# Side-chain requirements of a minibinder for a bacterial sensory transduction regulator

The target, a bacterial sensory transduction regulator or one domain of it, had this sequence: MDKAERAQMYVSYLREDGYALEIDEDGDVMFKFEGGTYFVLVDEEDEMFFQIMFPSFWPIESEEEGARVEKAAQLATRITKVAKVYRQRDNVNASVELLCVPPEAFKAVFRRALGSIQAGVSNFRAAMSELDAAAPQPGANGDRH

The starting design was a 67-residue minibinder: MTLEETLLALAYGVNMVATEEELRELFADAIAASPEEDREAIRAYYDQVSGRRIKIIRKNAFAQGLR

Here is the predicted structure of the unmutated complex.
């Protein structure tokens, strides 16, 4: 199954389940879910590789916050089934990356994989709340995420 | 630095860059610092990893523009 066939397989599934979606300039599938923008990244060559990405959900406003983010992301990844939560420069991403054999097997796990991203994000936010409460205040009141 | 050491450093660095320009600069610097016999392998590694990395960079940029 080539890249275009896999992209169409994802689009067909998402449309059938009622997701608002579009294919972006890179050939990946962008979709809306519960107020967020998510992507199914269509791998160029590996037909078994299934990935949902939730990019840049937590802006980092200081290096002190960045250190807490790294701890919270490590904890969230450790305690959440399947999902990765990680810092990228000044923000945080969440991703589910699975090997689906055959490629159509993503249909059996899609809703649980998407739920796993949400759980990872929730665990990250809870960890940040705990770490922020224990940290010295970084000056006057700033907006929090 | 051996080719193996250079490629390991690049594997780490590819995941740390935030822009397409930084990605290109990372590899250009590695090539410039490497013996001639290693440069083709470094360029081949760029071709192998850059496509996926660029897509991720673009998703991040898109999401940041929505906030």
């Amino acid at each position: 199954m080539d890249k275009a066939e896999r992209a169409q397989m994802y689009v067909s599934y998402l449309r059938e389940d009622g997701y608002a979606l579009e294919i972006d300039e890179d050939g990946d599938v962008m979709f809306k879910f519960e107020g967020g923008t998510y992507f199914v990244l269509v791998d160029e060559e590996d037909e078994m590789f299934f990935q949902i990405m939730f990019p840049s959900f937590w802006p980092i406003e200081s290096e002190e916050e960045g250190a807490r983010v790294e701890k919270a992301a490590q904890l969230a990844t450790r305690i959440t089934k399947v999902a990765k939560v990680y810092r990228q420069r000044d923000n945080v991403n969440a991703s589910v990356e699975l090997l689906c054999v055959p490629p159509e097997a993503f249909k059996a796990v899609f809703r649980r994989a998407l739920g796993s991203i949400q759980a990872g994000v929730s665990n990250f936010r809870a960890a940040m709340s705990e770490l922020d409460a224990a940290a010295p205040q970084p000056g006057a009141n700033g907006d929090r995420h | 630095m051996t080719l193996e050491e250079t490629l390991l450093a690049l594997a780490y660095g590819v995941n740390m860059v935030a822009t397409e320009e930084e990605l290109r600069e990372l590899f250009a610097d590695a090539i410039a610092a490497s013996p001639e016999e290693d440069r083709e392998a470094i360029r081949a590694y760029y071709d192998q990893v850059s496509g996926r990395r660029i897509k991720i960079i673009r998703k991040n940029a898109f999401a940041q523009g929505l906030r």

The site lay across the target's strands and adjoining loops. On the target, a hydrophobic patch (M30, F39, L41, M53 and P55) was bordered by an acidic cluster (D24, D26 and D28) and by polar S56 and N93. The binder's third helix covered this surface, while the end of its first helix, the following loop and its second helix met target Q88 and R89.

All structures and binding effects were model predictions, and experiments might show otherwise. Each round mutated the parent sequence, meaning the best binder found up to that point.

## 1. R58Q

The binder with R58Q was a stronger predicted hit than the starting design. In the third helix, arginine had formed a salt bridge with target D26, which glutamine only grazed. That bridge was apparently dispensable, perhaps because binder K59 already paired with the same aspartate. Binder N60 also gained contact with target Q88. R58Q was carried forward.

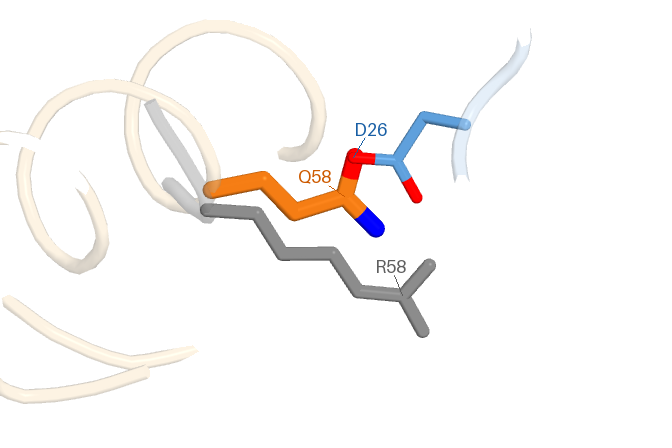
R58Q beside target D26, with the old side chain in gray, the new one in orange and the target in blue. Each close-up shows one of several predicted models, with close polar atoms joined by dashes; the discussion ignores those that don't recur across predictions.

## 2. E22S and K59H

Together, E22S and K59H severely hurt predicted binding, and the variant could not be placed reliably on the target. Binder E22, in the second helix, had paired with target R89. Binder K59, in the third, had lain across the hydrophobic patch and bridged to the acidic cluster. Both replacements were shorter and largely uncharged, so either could have been responsible.

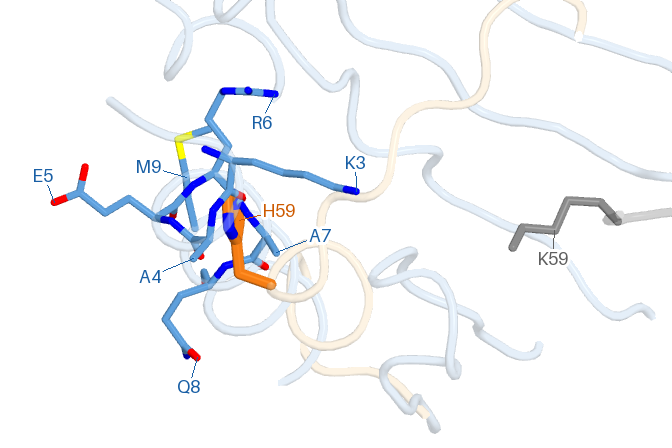
K59H overlaid on the parent's pose, with target residues K3 to M9.

## 3. N60D

With N60D, the binder was expected to bind less tightly. Aspartate kept this third-helix position's hydrogen bonds to target S56 and N93 but lost contact with target Q88. Binder V14 and N15 also lost hydrogen bonds to target Q88 and R87, respectively. Since the side chain's shape hardly changed, the added charge was the likely cause.

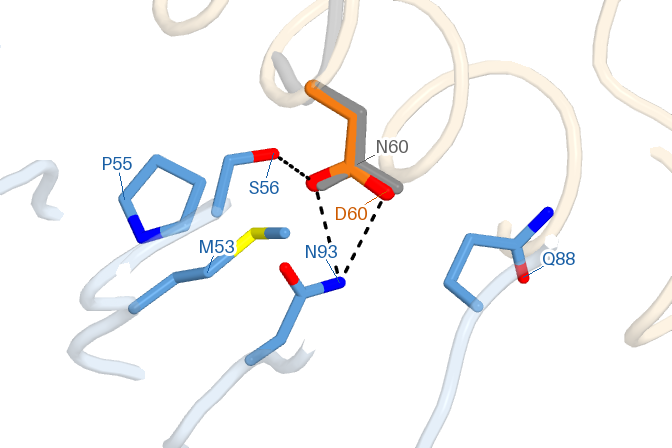
N60D among target S56, Q88 and N93.

## 4. N15G and R53M

Carrying N15G and R53M, the binder formed a stronger modelled interaction than the parent sequence. Near the end of the first helix, glycine gave up asparagine's hydrogen bond to the backbone of target R87, kept the backbone pairing with target R89 and bonded through its own backbone to target Q88. In the third helix, methionine merely brushed target Q88, to which arginine had hydrogen-bonded. Binder M16, K55 and Q58 gained packing against target R89, D28 and D26, respectively. The binder may have settled more closely, though neither mutation could be credited alone. Both were carried forward.

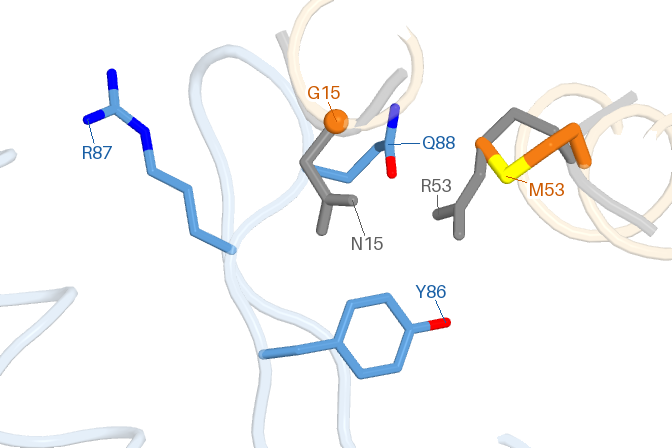
N15G and R53M with target Y86, R87 and Q88.

## 5. E22V and F62Y

The binder with E22V and F62Y was a far weaker predicted hit than the parent sequence, with no dependable binding mode. Valine could not preserve the salt bridge to target R89, while tyrosine added a hydroxyl to a third-helix ring that had rested on target M30 and F39. The two effects could not be separated.

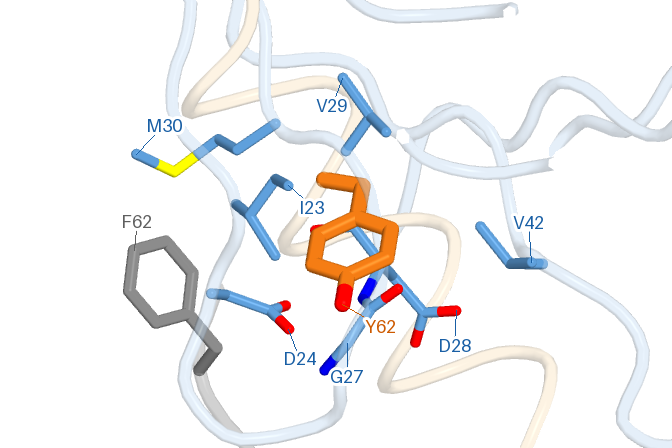
F62Y overlaid on the parent's pose, near target D24, D28 and M30.

## 6. M16Q and K55Q

The pair M16Q and K55Q hurt predicted binding. In the first helix, binder Q16 kept the backbone hydrogen bond to target R89 but lost methionine's packing against target R87 and R89. In the third, binder Q55 still bonded to the backbone of target V42, but traded a salt bridge with target D28 for contact with target L41. These losses presumably outweighed any relief of repulsion from target K3.

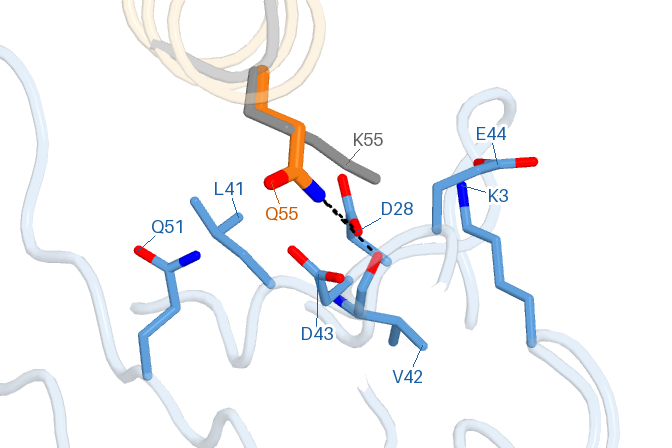
K55Q among target K3, D28, L41 and V42.

## 7. E22Q and K59R

With E22Q and K59R, the binder was expected to bind much less tightly, and its position became uncertain. Glutamine removed the charge facing target R89, and arginine brought a broader head group to where lysine had fitted between the hydrophobic patch and the acidic cluster. Either might have unsettled the interface.

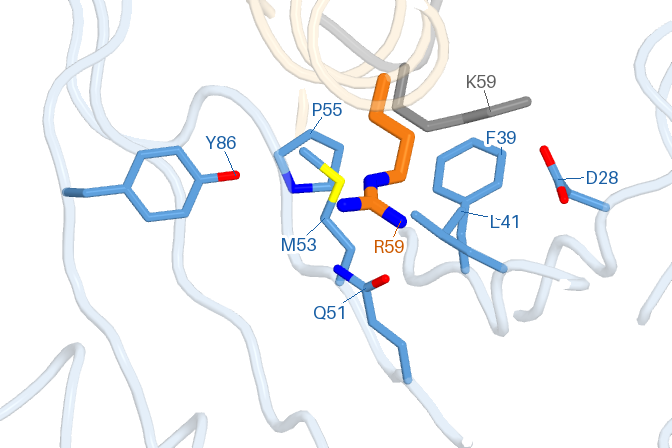
K59R overlaid on the parent's pose, near target D28, F39, L41 and M53.

## 8. G15Y

Carrying G15Y, the binder formed a weaker modelled interaction than the parent sequence. The backbone hydrogen bonds to target Q88 and R89 persisted and the ring added no contact, so the contacts did not explain the decline.

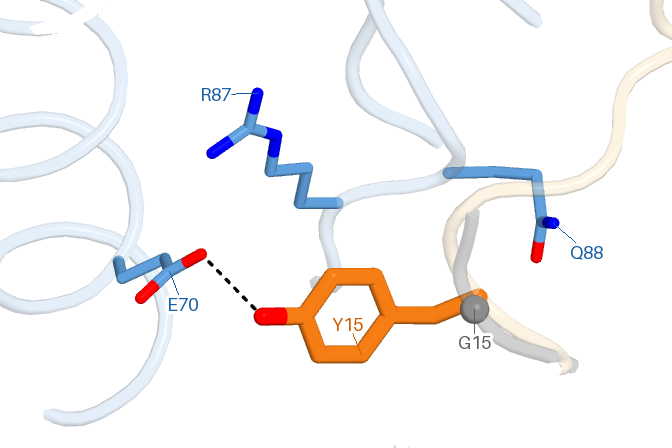
G15Y with target E70, R87 and Q88.

## 9. G15F and K55W

The binder with G15F and K55W was a much weaker predicted hit than the parent sequence and lacked a credible bound arrangement. Phenylalanine added bulk beside target Q88, and tryptophan could not replace lysine's salt bridge to target D28. Crowding and lost charge were both plausible causes.

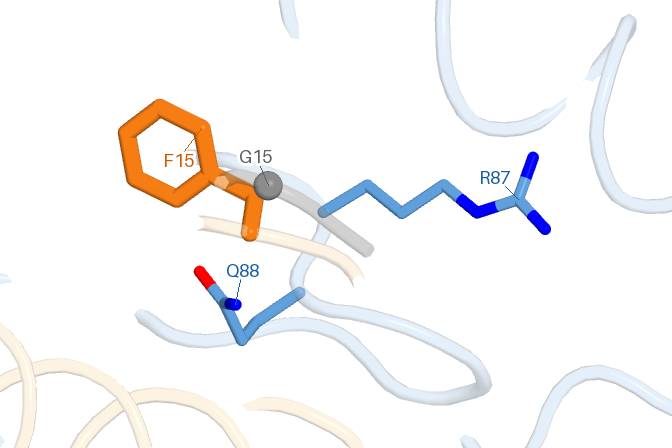
G15F overlaid on the parent's pose, beside target R87 and Q88.

## 10. K55E and A63P

Combining K55E and A63P sharply hurt predicted binding, leaving no trustworthy placement. Glutamate put a negative charge where lysine had paired with target D28. Proline, replacing an alanine that had sat against target P55, may also have distorted the third helix.

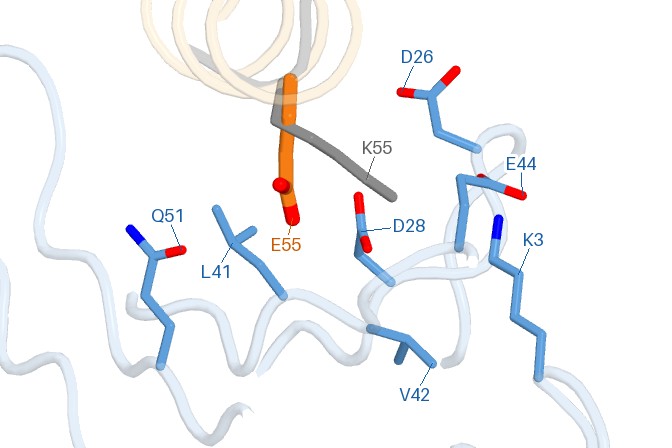
K55E overlaid on the parent's pose, near target K3, D26, D28 and E44.

## 11. M16I

With M16I, the binder was expected to bind less tightly. The backbone hydrogen bond to target R89 survived, but packing against target R87 and R89 disappeared, as it had with glutamine. This suggested that methionine's long, flexible, nonpolar chain suited the arginine stems better than a short, branched one.

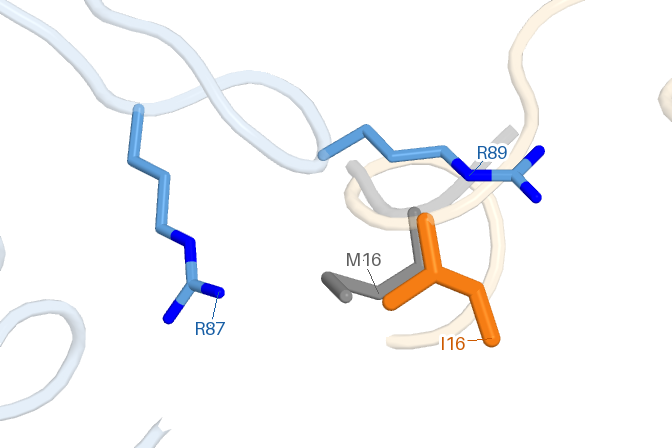
M16I beside target R87 and R89.

## 12. N60S and A63Y

Carrying N60S and A63Y, the binder formed a far weaker modelled interaction than the parent sequence. Serine lost the hydrogen bonds to target S56 and N93, probably for lack of reach, while tyrosine lay against target P55 and S56. Binder G15, M16 and K55 also lost contacts, suggesting that the disturbance spread across the interface.

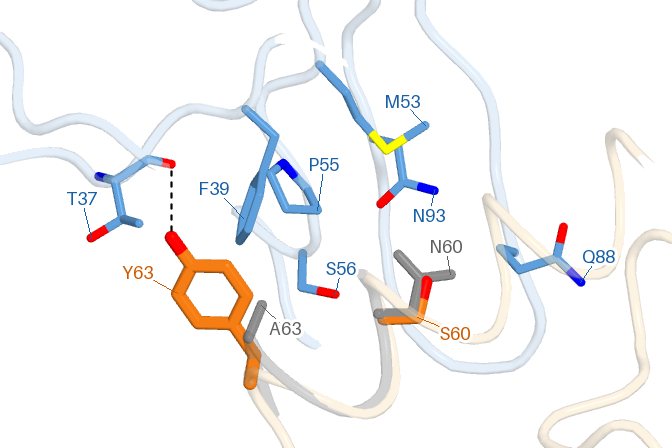
N60S and A63Y with target P55, S56, Q88 and N93.

## 13. F62M

The binder with F62M was predicted to be a hit comparable to the parent sequence, which was retained. Methionine stayed against target F39 and exchanged contact with target M30 for target D24. An aromatic ring therefore seemed unnecessary here.

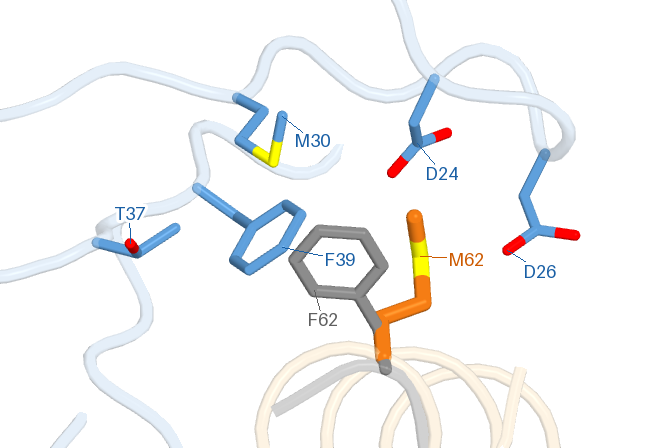
F62M among target D24, M30 and F39.

## 14. K59R and F62W

Together, K59R and F62W hurt predicted binding. Arginine kept the salt bridges to the acidic cluster but no longer packed against target D28. Tryptophan kept target M30 and F39 and also reached target T37. Either larger residue may have fitted less well. Because K59R still allowed a defined complex here, E22Q probably contributed to the larger loss in round 7.

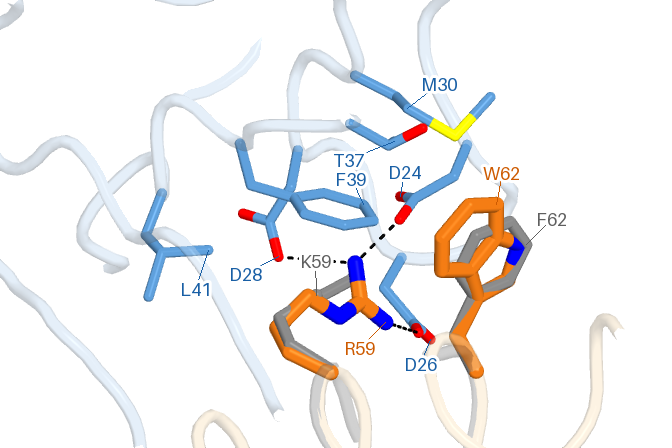
K59R and F62W with target D24, D26, D28, M30, T37 and F39.

## 15. G15K and K55R

With G15K and K55R, the binder was expected to bind about as tightly as the parent sequence, which stayed in place. Binder K15 preserved the backbone bonds and added a salt bridge to target E70. Binder R55 still paired with target D28 and avoided target K3, but lost the packing on that aspartate and the bond to target V42. Gains and losses may have cancelled.

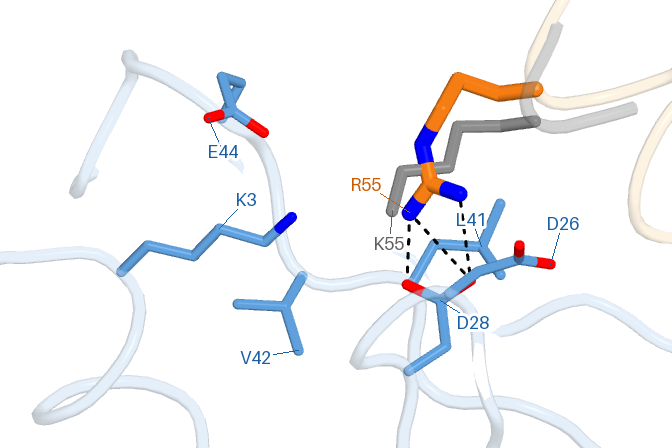
K55R among target K3, D28 and V42.

## 16. I56F

Carrying I56F, the binder formed a much weaker modelled interaction than the parent sequence. This third-helix isoleucine had nestled against target M53, Y86 and Q88, and phenylalanine lost the last of these. Binder G15, M16 and Q64 also lost contacts with target Q88, R89 and S56, respectively. The larger ring probably kept the first and third helices from seating properly.

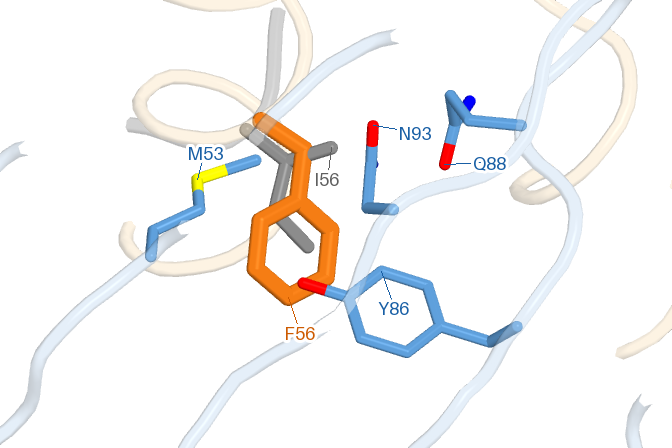
I56F among target M53, Y86, Q88 and N93.

## 17. K55H and A63L

The binder with K55H and A63L was a far weaker predicted hit than the parent sequence, with no well-defined orientation. Histidine was probably a poor partner for target D28, and leucine may have been too large for alanine's place against target P55. Neither was tested alone.

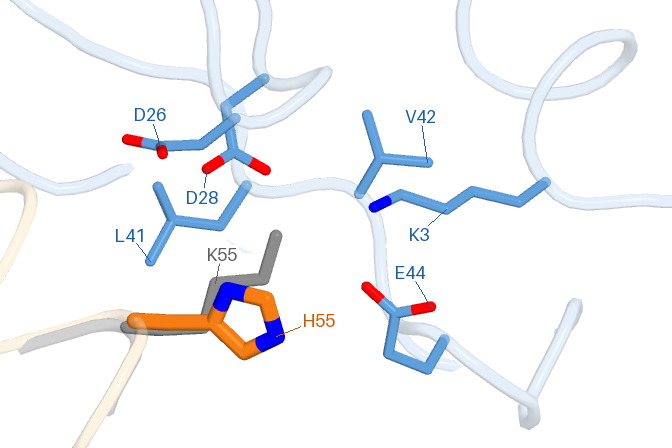
K55H overlaid on the parent's pose, near target D28, V42 and E44.

## 18. A63N

A63N hurt predicted binding. Asparagine stayed against target P55 and added a hydrogen bond to its backbone, but binder Q64 lost its hold on target S56, and binder M16 its packing on target R89. Accommodating the larger residue apparently cost more than the new bond returned.

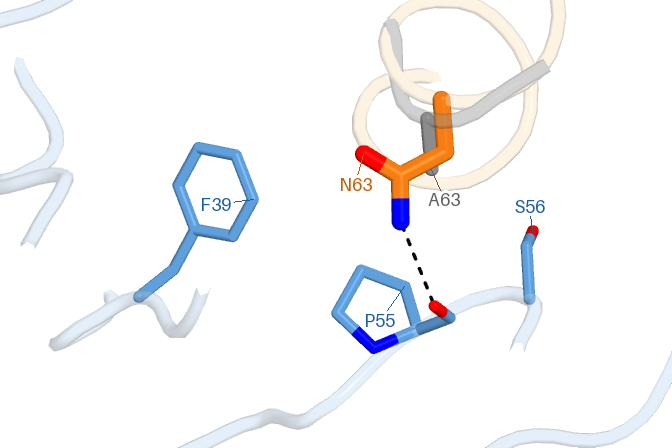
A63N beside target F39, P55 and S56.

## The best design and the target's preferences

The best design came from round 4, carried N15G, R53M and R58Q, and was predicted to bind far better than the start: MTLEETLLALAYGVGMVATEEELRELFADAIAASPEEDREAIRAYYDQVSGRMIKIIQKNAFAQGLR

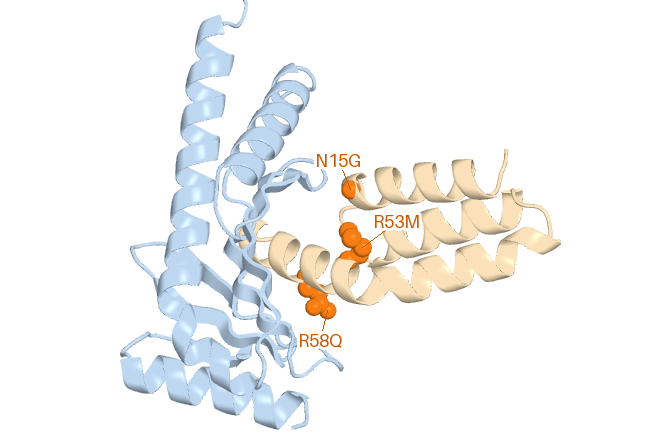
The final complex, with the target in pale blue, the binder in pale orange and the side chains that differ from the start as orange spheres.

The predictions favored a third helix that matched both the charge and the shape of the site. Binder K59 spanned the hydrophobic patch and the acidic cluster, and a positive residue at binder position 55 paired with target D28, although both positions were only mutated alongside others. Neutral glutamine was preferred to arginine at binder position 58. The fit also favored isoleucine at binder position 56, uncharged, hydrogen-bonding asparagine at 60, phenylalanine or methionine at 62 and small alanine at 63.

Around target R87, Q88 and R89, the predictions favored backbone hydrogen bonds from the end of the binder's first helix, with glycine at position 15 (or lysine, when paired with K55R) and methionine at 16. Binder E22 seemed worth keeping opposite target R89, since every variant lacking it lost a defined binding mode, albeit always with a second mutation. The binder changes they disfavored were aromatic rings at 15 or 56, a negative charge at 60, larger residues at 63 and combinations that removed the charge at 22, 55 or 59.